Target, a DUF2849 domain-containing protein from a Deltaproteobacteria bacterium: MPPATHWVVTASFTDDGSNAYRRADGTWSRALAEAGLLTEEATGKVHAAQAVADEQRLISDPYVIEVHASDSKVEALSARERIRATGPTVPIRRPDSGLRR

Starting nanobody, numbered sequentially: QVQLVESGGGSVQAGGSLRLSCAASGNISSIKVMGWFRQAPGKEREGVAALSIKSGSPYYADSVKGRFTVSLDNAKNTVYLQMNSLKPEDTALYYCAAFVLERDSSGSYEIVDPYWGQGTQVTVSA

In silico complex, binder last:
Amino acid sequence: MPPATHWVVTASFTDDGSNAYRRADGTWSRALAEAGLLTEEATGKVHAAQAVADEQRLISDPYVIEVHASDSKVEALSARERIRATGPTVPIRRPDSGLRR
Amino acid sequence: QVQLVESGGGSVQAGGSLRLSCAASGNISSIKVMGWFRQAPGKEREGVAALSIKSGSPYYADSVKGRFTVSLDNAKNTVYLQMNSLKPEDTALYYCAAFVLERDSSGSYEIVDPYWGQGTQVTVSA
Repeated sequence: MPPATHWVVTASFTDDGSNAYRRADGTWSRALAEAGLLTEEATGKVHAAQAVADEQRLISDPYVIEVHASDSKVEALSARERIRATGPTVPIRRPDSGLRR
Repeated sequence: QVQLVESGGGSVQAGGSLRLSCAASGNISSIKVMGWFRQAPGKEREGVAALSIKSGSPYYADSVKGRFTVSLDNAKNTVYLQMNSLKPEDTALYYCAAFVLERDSSGSYEIVDPYWGQGTQVTVSA
């Protein structure tokens, strides 16, 4: 099927400012590929408003971005959001996962 | 599985009032947000007002702030939209929406659209 326009709710995690993408179950992921997709931008704006009201401790600055989705691939429409979601090609120091050991 | 039944639409002169109701049934414990959207012919559907079930915090589109009030009666699982000072530009098909936490397993990504009511027409004449 051809790619179709969808919308995703994104934000920043309050703790470290890293990217957050809203999943179908209302939890937040660092991976755009795990985001729940909306077929209408207006519903995403309602989710973002709800997150401001209810989730301030976990995330900040929720907003809606446009994505193209096909089969198994989700890509942000704007270059800014694509870079934000996938990062540059140069190595980036990852958060210290040793805190989980 | 959520079903939404809307009522209260109709015709009114500018400056008038209407109250919309939307009763939810089915798996209502999964509903996190209920709200109202509207669509005029040839235009995209837009959010009007919504309520978080958990916090009771309202959302309003700028075009309706101060004129519309969204409220919830949890005992009846019913959301209301009180529309005052109506204007011709408020003319639209109004939809109730229920946002749930659900997974759609089609393909490798999940569609999370809300459940929609059938729509109720509001017509405001000059």

All structures and outcomes here are model predictions, untested by experiment.

The first variant carries Ser52Tyr in CDR2, with Ser108Gln and Glu110Ile in CDR3. Ser52 hydrogen-bonds to target Asp54, Ser108 has no stable partner, and Glu110 touches target Ala24 and pairs backbones with Leu37. Per the model, binding moves sharply downward, so the start remains the baseline. Tyr52 trades Asp54 for target Val46, His47 and Gln50, Ile110 loses the backbone pairing, and the binder shifts, possibly to accommodate the ring.

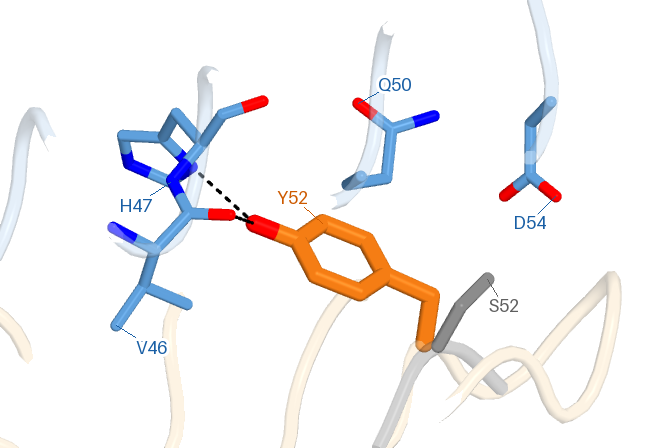
Ser52Tyr (old side chain gray, new orange) with target Val46, His47, Gln50 and Asp54 (blue). Here and below, any dashes link polar atoms that lie close in one sampled model; the description keeps to bonds found in a majority of the models.

Phe99Ser and Asp104Ser alter CDR3, where Phe99 rests on target Thr43, Val46 and His47 and Asp104 has no lasting contact. Predicted binding surpasses that of the baseline, and both changes are kept. Ser99 hydrogen-bonds to target His47, Ser104 grazes target Asp25, and binder Glu110 gains a backbone bond to target Ala35. The gain may reflect the loop resettling, or less repulsion near Asp25.

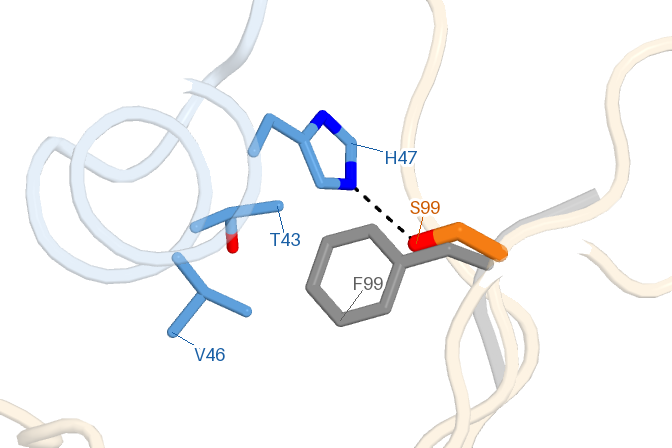
Phe99Ser with target Thr43, Val46 and His47.

The binder is changed by Lys32Tyr in CDR1 and by Leu101Val and Val112Tyr in CDR3. Lys32 salt-bridges target Glu55 but lies near the positive Arg22, Leu101 touches target Asp25, and Val112 touches target Ala24 and Gly36. Predicted binding improves, making this the baseline. Tyr32 leans on target Arg22 and Gln50, Val101 keeps Asp25, and Tyr112 extends its packing to target Leu37, Leu38 and His47. Relieved repulsion and fuller packing may both contribute.

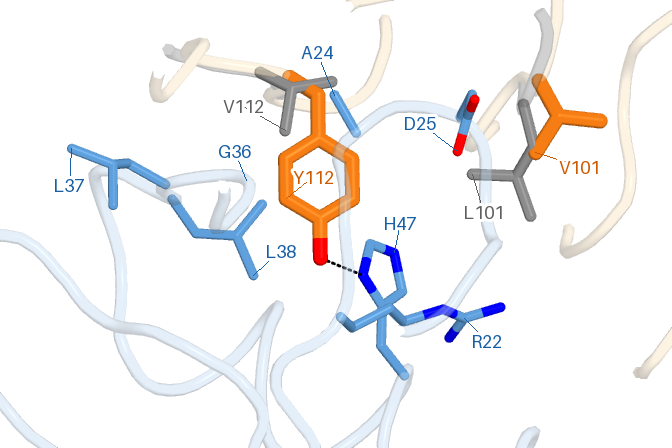
Val112Tyr and Leu101Val with target Ala24, Asp25, Leu37 and His47.

Ser55Asn, Val100Ala, Arg103His and Gly107Ser replace a CDR2 hydrogen-bond partner of target Asp54 and CDR3 residues that skim target Ala24, Asp25 and Glu34. This variant may well bind far less avidly and is dropped. It has no reliable modelled placement, so blaming the Asp54 bond or lost glycine flexibility is conjecture.

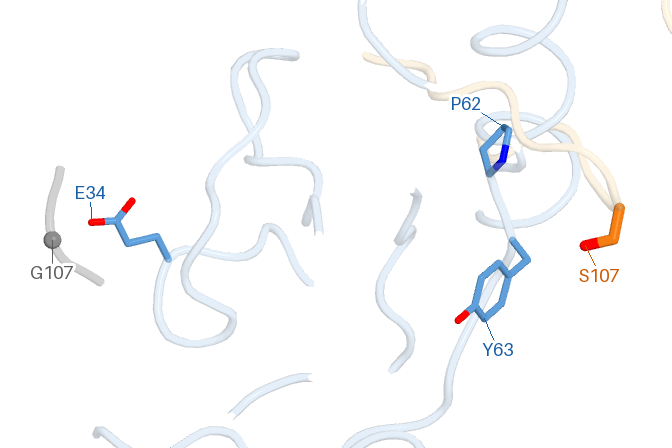
Gly107Ser, overlaid on the baseline pose, with target Glu34, Pro62 and Tyr63.

Next come Ala50Ser, Ser52Asn, Tyr112Arg and Asp113Leu. Ala50 grazes target Val46, Ser52 bonds to target Asp54, Tyr112 covers the patch around target Leu37, and Asp113 hydrogen-bonds to target Thr39. Following these changes, the binder is predicted to bind much more weakly, and the baseline stands. The new contacts are uncertain, but leucine cannot reproduce aspartate's side-chain hydrogen bonds.

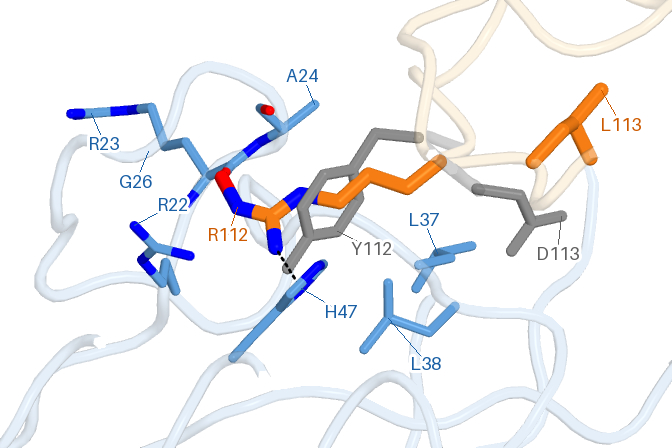
Tyr112Arg and Asp113Leu with target Arg22, Ala24, Leu37 and His47.

Val33Asn, Lys54Asn, Ser55Lys and Tyr112Val span all three CDRs. Val33 touches target Gln50, Lys54 and Ser55 sit by target Asp54, and Tyr112 reaches target His47. Modelled binding moves steeply downward, leaving the baseline in place. No dependable complex emerges; losing the serine hydroxyl and the tyrosine ring is a plausible cause.

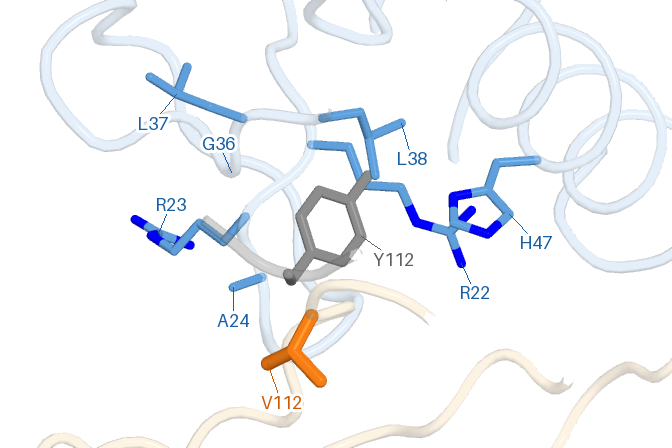
Tyr112Val, overlaid on the baseline pose, with target Ala24, Leu37 and His47.

Another variant combines Tyr59His, Ser99Asn, Gly107Asn and Pro114Trp. On the target helix, CDR2's Tyr59 meets Val46 and Ala49, while CDR3's Ser99 and Pro114 meet His47 and Thr43; Gly107 skims target Glu34. Predicted binding trails far behind that of the baseline, which stays. The model cannot place this variant reliably, though tryptophan might crowd the space that proline fits.

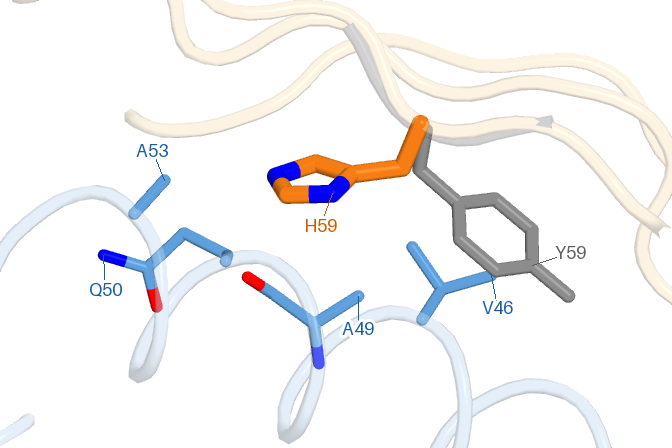
Tyr59His, overlaid on the baseline pose, with target Val46 and Ala49.

The binder is changed by Ser52Thr, Lys54Asp, Ser108Tyr and Ile111Val. Ser52 and Lys54 adjoin target Asp54, Ser108 brushes target Ala33 and Glu34, and Ile111 rests on target His6. A large predicted impairment follows, and nothing is kept. The geometry is unresolved, but an acid placed beside target Asp54 could be repelled.

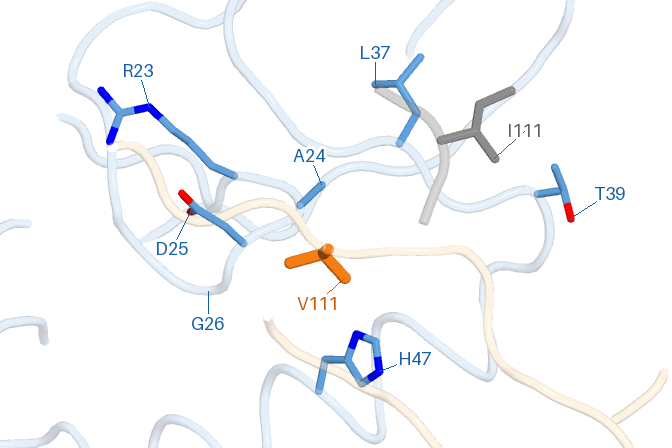
Ile111Val, overlaid on the baseline pose, with target Ala24, Asp25 and Leu37.

Tyr32Lys, Ser52Thr, Ile111Val and Tyr112Met replace residues that contact, respectively, target Arg22 and Gln50, Asp54, His6, and the Leu37 patch. The binder is expected to bind much less avidly, so the baseline holds. No trustworthy placement results, but removing both rings probably costs packing, and lysine may again repel target Arg22.

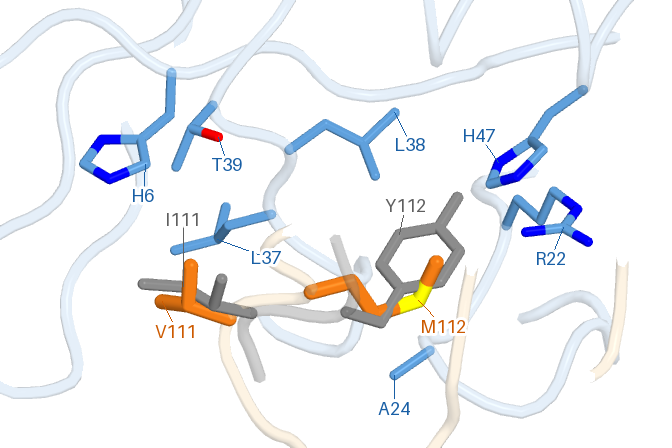
Tyr112Met and Ile111Val with target His6, Ala24, Leu37 and His47.

Val33Leu, Glu102Leu and Glu110Arg come together. Val33 touches target Gln50, CDR3's Glu102 has no stable partner, and Glu110 pairs backbones with target Ala35 and Leu37. Afterward, the binder is predicted to bind about as strongly as before, and the baseline is unchanged. Leu33 adds target Val46 and His47, and Leu102 pairs backbones with target Ala24. Arg110 loses the Ala35 bond, and binder Tyr32 leaves target Arg22 for His47, so gains and losses may cancel.

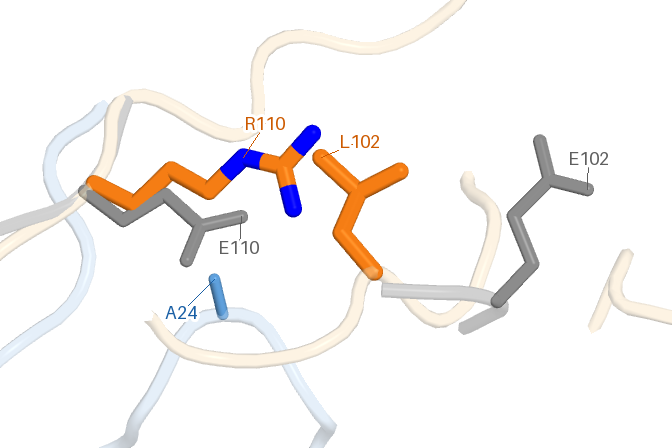
Glu110Arg and Glu102Leu with target Ala24.

Ser52Thr, Ile111Val and Tyr112Leu alter the residues facing target Asp54, His6 and the Leu37 patch. Per the model, binding drops far below the baseline, which is retained. Val111 still touches His6, but Thr52 loses the Asp54 hydrogen bond, and Leu112 no longer packs against target Gly36, Leu37 or His47. Either loss could be responsible.

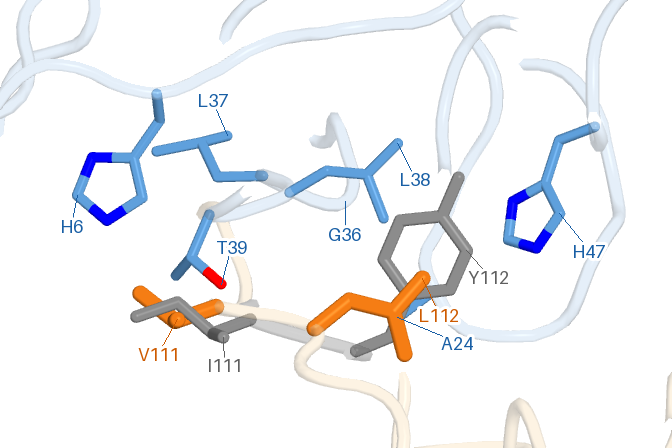
Tyr112Leu and Ile111Val with target His6, Gly36, Leu37 and His47.

Tyr32Arg, Val33Phe, Ser55Thr and Tyr112Ser affect the CDR1 pair on target Gln50, a hydrogen bond to target Asp54, and the ring over target Leu37. Computed binding falls far short of the baseline's, and the variant is discarded. Its contacts cannot be read with confidence; arginine may repel target Arg22, and serine would leave the ring's space empty.

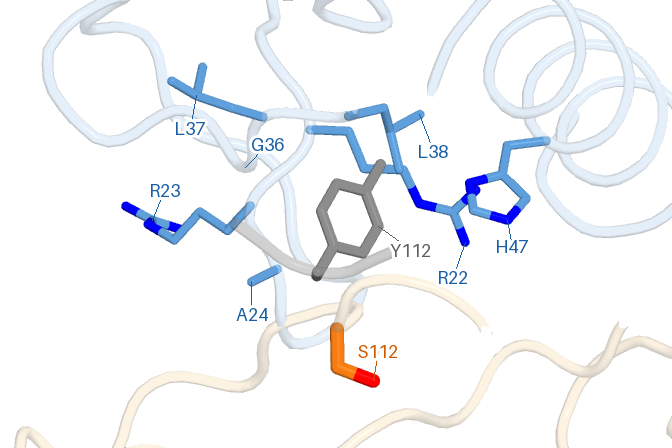
Tyr112Ser, overlaid on the baseline pose, with target Ala24, Leu37 and His47.

The binder is changed by Ser55Leu, Ser99Asp and Asp113Asn, replacing hydrogen-bond partners of target Asp54, His47 and Thr39. Predicted binding is severely impaired, and the baseline remains. The model finds no convincing arrangement, perhaps because several polar anchors are disturbed at once.

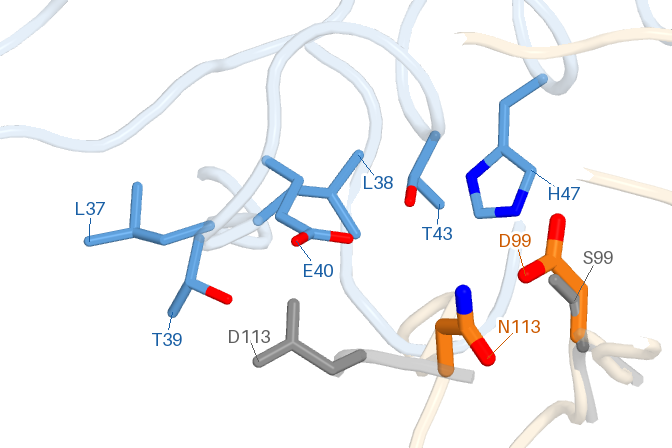
Asp113Asn and Ser99Asp, overlaid on the baseline pose, with target Thr39 and His47.

Val33Leu, Glu102Leu and Glu110Arg return alongside Ser99Phe. In the baseline, Val33 touches target Gln50, Glu102 is unengaged, Glu110 pairs with target Ala35 and Leu37, and Ser99 bonds to target His47. This variant is expected to bind more avidly and becomes the baseline. Phe99 lies against target Thr43 and His47, with binder Tyr32 and Leu33 also closing on His47. Leu102 pairs backbones with target Asp25, and Arg110 preserves the existing backbone bonds. Since the other changes together are roughly neutral, Phe99 appears to make the difference in this setting, perhaps by completing the packing around His47.

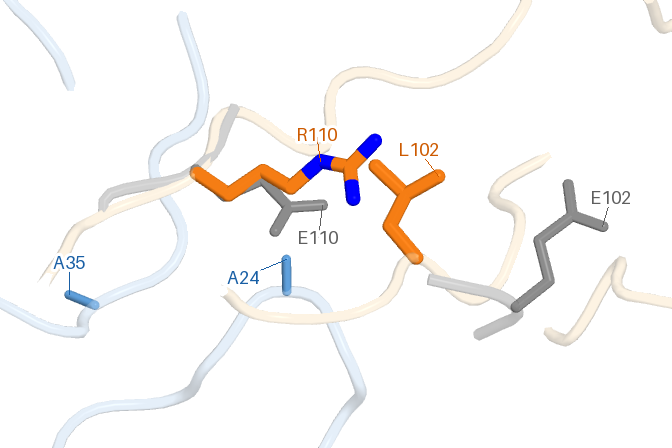
Glu110Arg and Glu102Leu with target Ala24 and Ala35.

Leu33Val, Val101Pro, Arg110Tyr and Tyr112Val follow. Leu33 and Tyr112 both touch target His47, Val101 grazes target Asp25, and Arg110 pairs with target Ala35 and Leu37. After these changes, modelled binding is much weaker, and the baseline stands. Pro101 rests on Asp25, but neither valine reaches His47, Tyr110 loses the Ala35 bond, and binder Ser57 releases target Gln50 and Asp54. The shorter side chains likely loosen the hold on the helix.

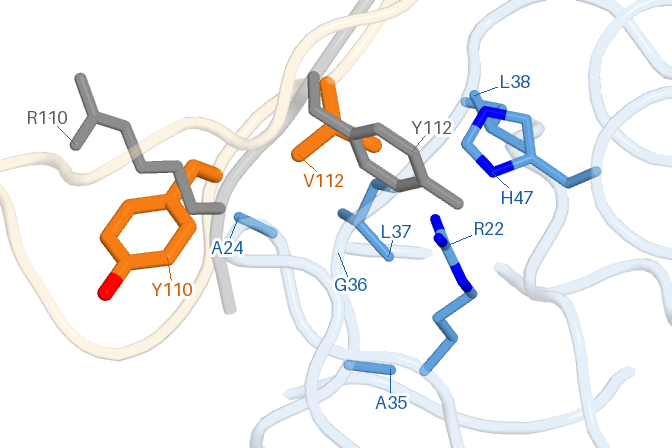
Tyr112Val and Arg110Tyr with target Ala24, Ala35, Leu37 and His47.

Leu33Ala, Leu102Glu, Arg110Tyr and Tyr112Val replace the same His47 partners, plus the residues that pair backbones with target Asp25 and Ala35. Per the model, binding moves far downward, and none is kept. Ala33 only grazes target Gln50, Val112 misses target Arg22 and His47, and the Asp25 and Ala35 pairings disappear. Thinner packing and an acid near target Asp25 may both hurt.

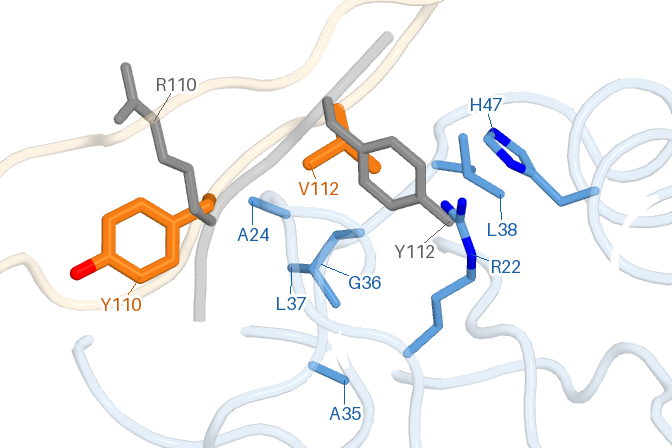
Tyr112Val and Arg110Tyr with target Arg22, Ala35, Leu37 and His47.

The best design carries Lys32Tyr, Val33Leu, Leu101Val, Glu102Leu, Asp104Ser, Glu110Arg and Val112Tyr, with Phe99 restored. Its interface is confidently modelled, and its predicted binding far exceeds that of the start.

Final sequence: QVQLVESGGGSVQAGGSLRLSCAASGNISSIYLMGWFRQAPGKEREGVAALSIKSGSPYYADSVKGRFTVSLDNAKNTVYLQMNSLKPEDTALYYCAAFVVLRSSSGSYRIYDPYWGQGTQVTVSA

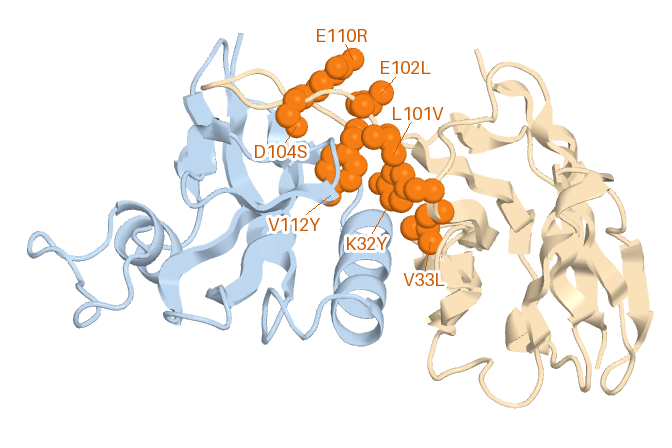
The final complex, target pale blue and binder pale orange, with side chains that differ from the start as orange spheres.

The predictions favor a CDR3 that pairs backbones with target Asp25, Ala33, Ala35 and Leu37, supported by binder Tyr109 on target Leu37 and Ala69, Ile111 on target His6, and Asp113 bonding to target Thr39. Around target His47 they favor large aromatic or nonpolar side chains: binder Tyr32, Leu33, Phe99 and Tyr112, although serine also serves at 99 with different neighbors. Target Asp54 suits small hydroxyl residues such as binder Ser55 and Ser57. Binder Phe37, Tyr59, Pro114 and Trp116 add packing along the helix, while Arg45 salt-bridges target Glu40.

The predictions disfavor replacing binder Tyr112, Ser52, Ser55 or Asp113, and possibly placing like charges near target Arg22, Asp25 or Asp54. Each caution comes from variants with several changes, so the cost of any single one is inferred.